Interviewer: The target is an ArsR family DNA-binding transcriptional regulator from Alphaproteobacteria, possibly a single domain of it.

Target sequence: MDETSALTAFAALSNESRLRVVKALVEAGPDGLSAGEIAERLGATPSRASFHLSALADAGLVTSTKQSRSVRYAVRFEAMGGLARYLLEDCCKGNATARSCCG

Starting nanobody, numbered sequentially: QVQLQESGGGLVQAGGSLRLSCAASGRTDGIIIFAWFRQTPGKEREFVAAIMTFIDYTLYADSVKGRLTISRGNAKNTVSLQMNVLKPDDTAVYYCAAIRVSDGKAHLYWGQGTQVTVSS

All structures and binding outcomes here are computer predictions, not measurements.

The first step changes the binder's Y to P at position 57 in CDR2, and H to Y at position 107 in CDR3. What happens?

Designer: Computed binding goes down sharply, and no reliable pose emerges. Y57 rests against the target's F77 and G81, while H107 hardly reaches the target. Proline removes an aromatic face and constrains the backbone, so it is the likelier cause, though the substitutions come together.

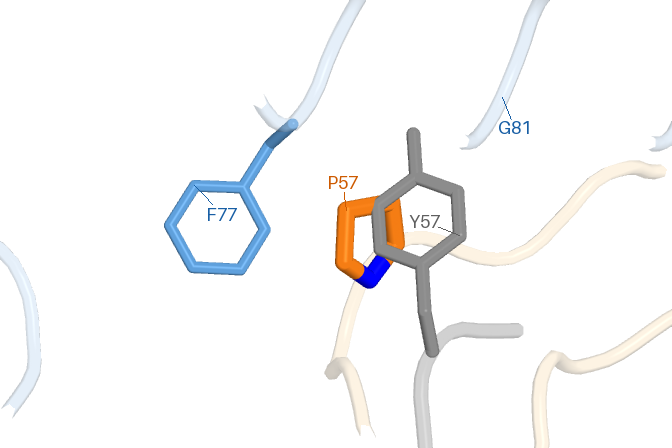
Y to P at position 57 near target F77 and G81, with the old side chain gray, the new one orange and target residues blue. In every panel, a dashed line is a polar contact in that particular model; the discussion ignores those that don't recur across predictions.

Interviewer: What about A to P at position 106 in CDR3, again with H to Y at 107?

Designer: This scores above the start and becomes the parent sequence. P106 keeps alanine's contact with target F10 and adds L87, while Y107 meets target S100. Binder G104 loses its backbone hydrogen bond to target S14. Proline may brace the loop against a hydrophobic patch, but this step cannot divide the credit.

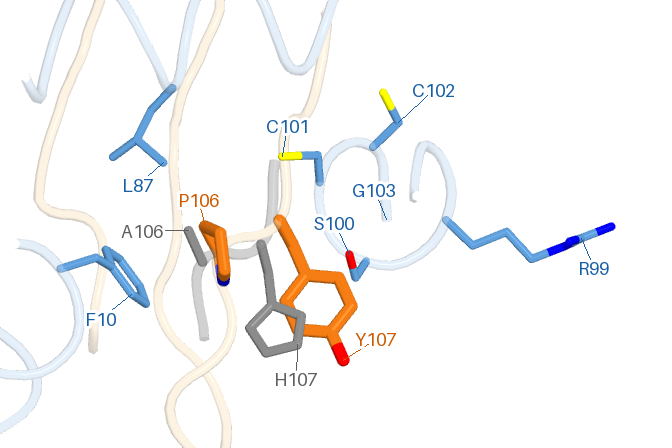
A to P at position 106 and H to Y at 107, with target F10, L87 and S100.

Interviewer: Next come I to R at position 55 in CDR2, and P to S at 106.

Designer: The pair scores far below the parent sequence, with no dependable pose. I55 lies against target V22, K23 and V26, so arginine would bring positive charge to a largely nonpolar spot beside a lysine. Serine gives up proline's ring. Either could hurt.

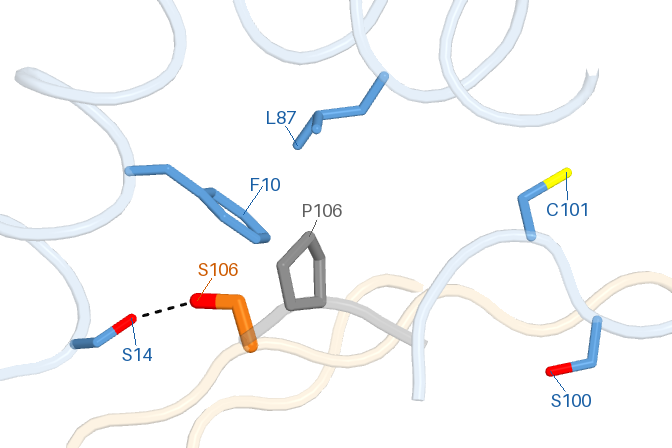
P to S at position 106, with target F10, S14 and L87.

Interviewer: And P to I at position 106 alone?

Designer: Computed binding drops steeply. Isoleucine still touches target F10 but trades L87 for C102, and binder Y107 leaves target S100. Being hydrophobic is apparently not enough here, and proline's shape or backbone constraint seems to matter.

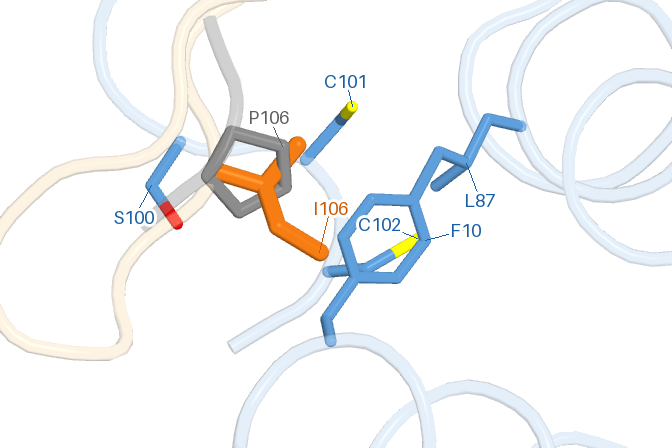
P to I at position 106, with target F10, L87 and C102.

Interviewer: How about L to D at position 59 in CDR2, with L to V at 108 in CDR3?

Designer: That lands well below the parent sequence. D59 turns a packing contact with target R85 into a salt bridge, and V108 touches target C91 and C101 as well as C92. These contacts don't explain the loss, although an aspartate's cost in shedding water can outweigh a salt bridge.

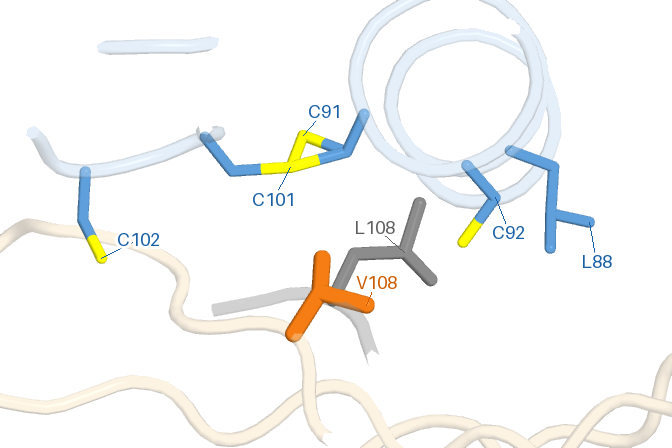
L to V at position 108, with target C91, C92 and C101.

Interviewer: Now take M to F at position 52 and Y to F at 57, both in CDR2, plus L to M at 108.

Designer: Computed binding goes up, and all three enter the parent sequence. F52 adds target A84 to its contact with M80. F57 gives up tyrosine's hydrogen bond to the backbone of target F77, but covers F77, M80 and G81. M108 reaches target L88 as well as C92. In the framework, F47 meets target L88, and Y60's backbone hydrogen-bonds to target R85. Fuller coverage of this helical surface plausibly helps, though no substitution is isolated.

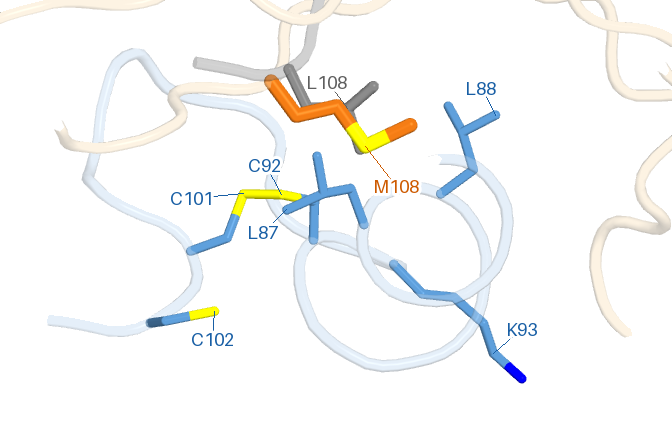
L to M at position 108, with target L88 and C92.

Interviewer: What does I to L at position 55 do?

Designer: It sends computed binding down a long way. Leucine keeps target V26 and gains M80, but leaves V22 and K23, and neighboring binder F54 loses target L13. The side chains are isomers, so the site probably depends on isoleucine's branching close to the backbone.

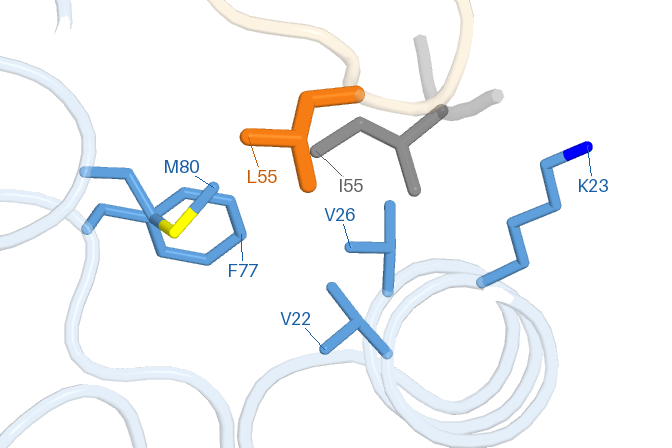
I to L at position 55, with target V22, K23, V26 and M80.

Interviewer: And V to T at position 101 in CDR3?

Designer: The variant scores above the parent sequence and replaces it. Threonine keeps valine's contacts with target F10 and S14 and adds a hydrogen bond to S14, which sits in a loop. A similar shape with a hydroxyl seems to suit this boundary between nonpolar and polar surface.

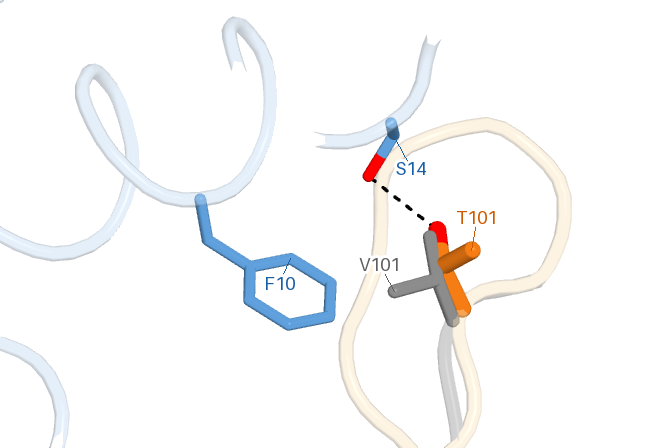
V to T at position 101, with target F10 and S14.

Interviewer: The next step pairs F to Q at position 57 with P to M at 106.

Designer: Computed binding falls heavily. Q57 hydrogen-bonds to the backbone of target F77 but loses M80 and G81. M106 loses target L7, which proline now touches, and gains backbone hydrogen bonds with target S100 and C101. Binder I99 also leaves target F10. The new bonds apparently cannot repay the lost packing.

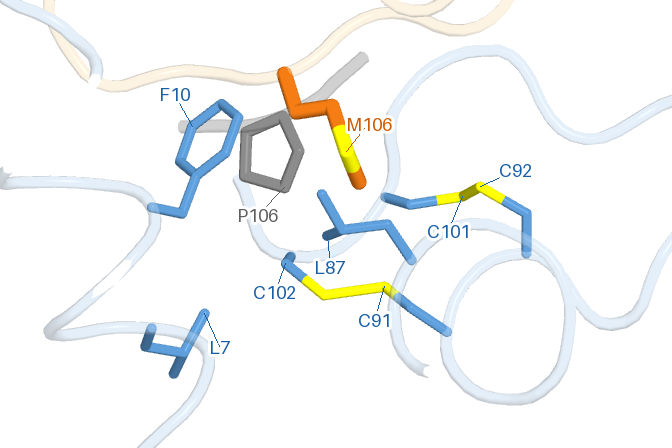
P to M at position 106, with target L7, F10, L87 and C101.

Interviewer: What of L to I at position 59, G to P at 104 in CDR3, and P to I at 106?

Designer: Together they score far below the parent sequence. I59 loses target A84, and P104 has no lasting contact where glycine grazed the target. I106 gives up target L7 and reaches C101 and C102. That substitution is already costly alone, so we learn little about the other two.

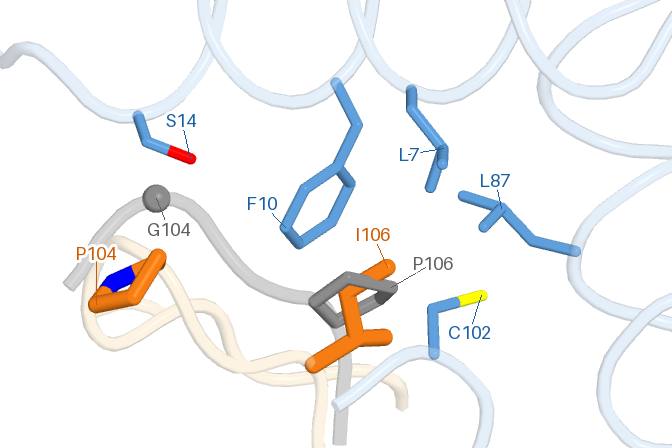
P to I at position 106 and G to P at 104, with target L7, F10, S14 and L87.

Interviewer: Suppose we go back from Y to H at position 107?

Designer: Computed binding is essentially unchanged, and the parent sequence keeps tyrosine. Y107 by now has no consistent contact, and histidine touches target G103 to no evident benefit. This suggests that P106 drives the earlier gain from their pairing.

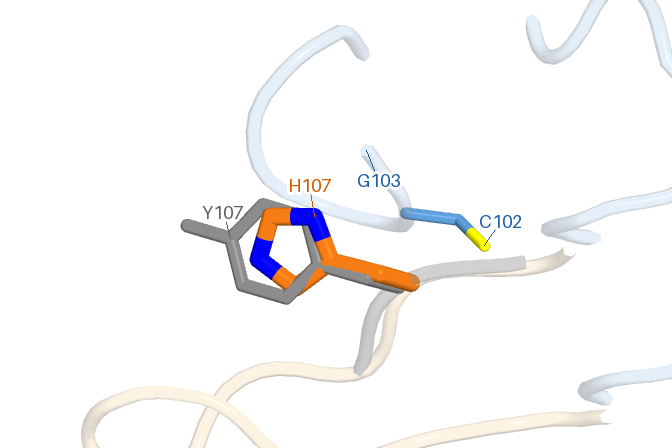
Y to H at position 107, with target C102 and G103.

Interviewer: Then I to S at position 32 in CDR1, F to I at 52, and P to F at 106?

Designer: There is a large drop in computed binding. S32 loses target F10, I52 loses target M80, and F106 exchanges target L7 for C101 and C102. Binder I99 and T101 also leave F10, and the threonine's hydrogen bond disappears. Poorer packing around F10 may be responsible, but I can't single out a substitution.

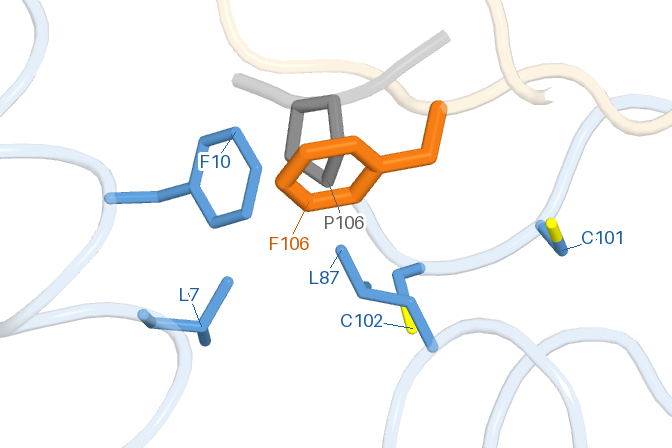
P to F at position 106, with target L7, F10, C101 and C102.

Interviewer: How do I to V at position 99 and K to R at 105, both in CDR3, fare?

Designer: They score level with the parent sequence and are not kept. The shorter V99 holds target F10 but loses L87 and L88, so those contacts seem dispensable for this residue. At 105, either positive side chain only brushes the target.

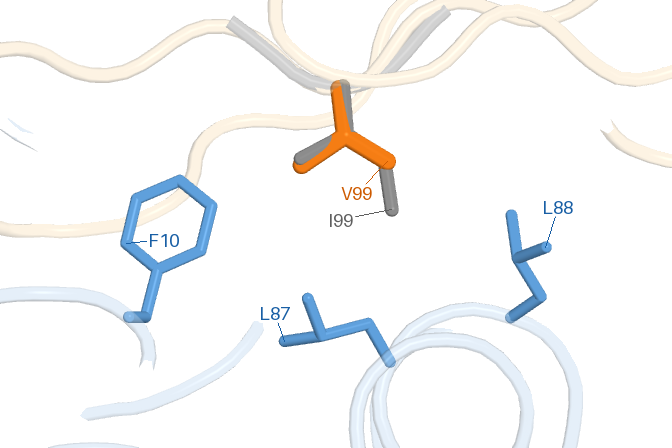
I to V at position 99, with target F10, L87 and L88.

Interviewer: What about I to Q at position 55 with F to S at 57?

Designer: Computed binding goes down sharply, leaving no trustworthy pose. I55 covers target V22, K23 and V26, and F57 covers target F77, M80 and G81. Making both polar probably removes much of CDR2's hydrophobic grip.

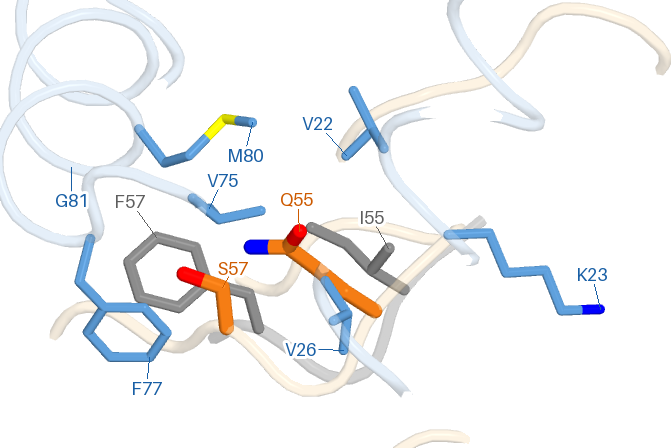
I to Q at position 55 and F to S at 57, with target V22, V26, F77 and M80.

Interviewer: And T to L at position 101, with P to A at 106?

Designer: This one scores far below the parent sequence. L101 touches target F10 and L13 but loses S14 and the hydrogen bond. A106 keeps target F10 and gains a backbone bond with C101, yet loses L7 and L87. Each removes a residue associated with an earlier gain, so both may contribute.

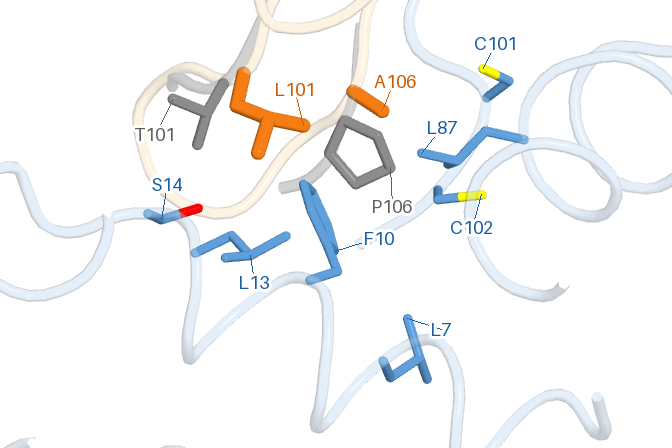
P to A at position 106 and T to L at 101, with target L7, F10, S14 and L87.

Interviewer: Consider I to Y at position 33 in CDR1, with F to Q at 54 in CDR2.

Designer: Computed binding plunges, and the pose becomes uncertain. I33 sits against target A84 and L88, where tyrosine may be too bulky. F54 lies against target L13, L19 and V22, a greasy cluster that glutamine should suit poorly. Either could explain it.

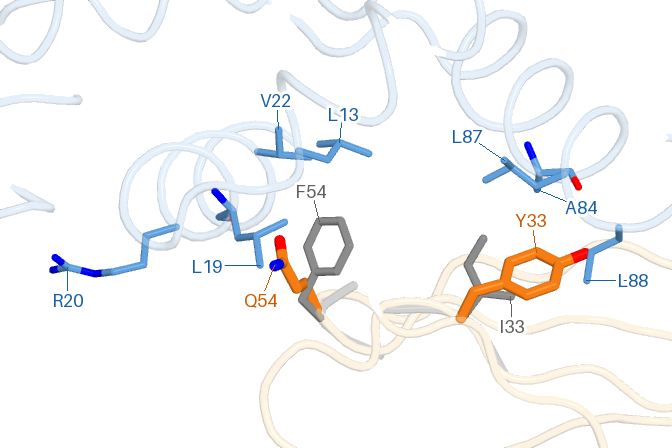
F to Q at position 54 and I to Y at 33, laid onto the parent sequence's pose, with target L13, L19, V22, A84 and L88.

Interviewer: What happens with A to S at position 35 in CDR1?

Designer: Computed binding holds about steady, and the parent sequence retains alanine. Serine touches target L88 as alanine does, although binder I33 loses that contact. A small hydroxyl seems tolerated without adding anything.

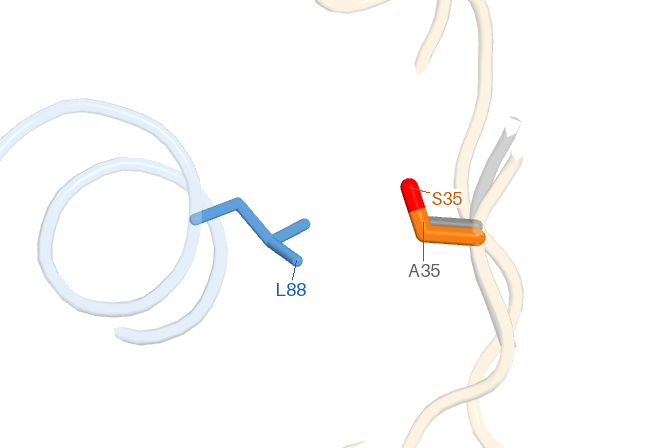
A to S at position 35, with target L88.

Interviewer: Which design comes out best overall?

Designer: The one carrying F52, F57, T101, P106, Y107 and M108. Its predicted binding is far above the start's, with a confidently modelled interface.

Final sequence: QVQLQESGGGLVQAGGSLRLSCAASGRTDGIIIFAWFRQTPGKEREFVAAIFTFIDFTLYADSVKGRLTISRGNAKNTVSLQMNVLKPDDTAVYYCAAIRTSDGKPYMYWGQGTQVTVSS

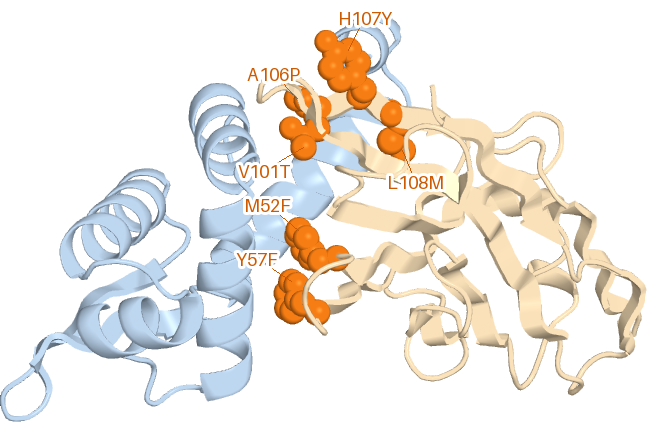
The whole final complex, with the target pale blue, the binder pale orange and side chains that differ from the start as orange spheres.

Interviewer: So what does this target want from a binder?

Designer: The predictions favor closely fitted nonpolar side chains over its helices. In CDR2, that means isoleucine at 55 against target V22, K23 and V26. With less certainty, it means phenylalanines at 52, 54 and 57, covering target L13, L19, F77, M80 and A84. Binder I33, A35, F37 and F47 gather around target L88, with M108 nearby on target C92.

In CDR3, they favor proline at 106 against target L7, F10 and L87, and threonine at 101 to hydrogen-bond with target S14. Binder positions 35, 99, 105 and 107 tolerate the conservative substitutions tried.

They argue against replacing P106 or I55, even with another hydrophobic residue, and against polar or charged side chains on CDR2's contact face, though that evidence comes from combined substitutions. Extra contacts with the target's terminal cysteines, C101 and C102, do not rescue computed binding when the packing around F10 changes.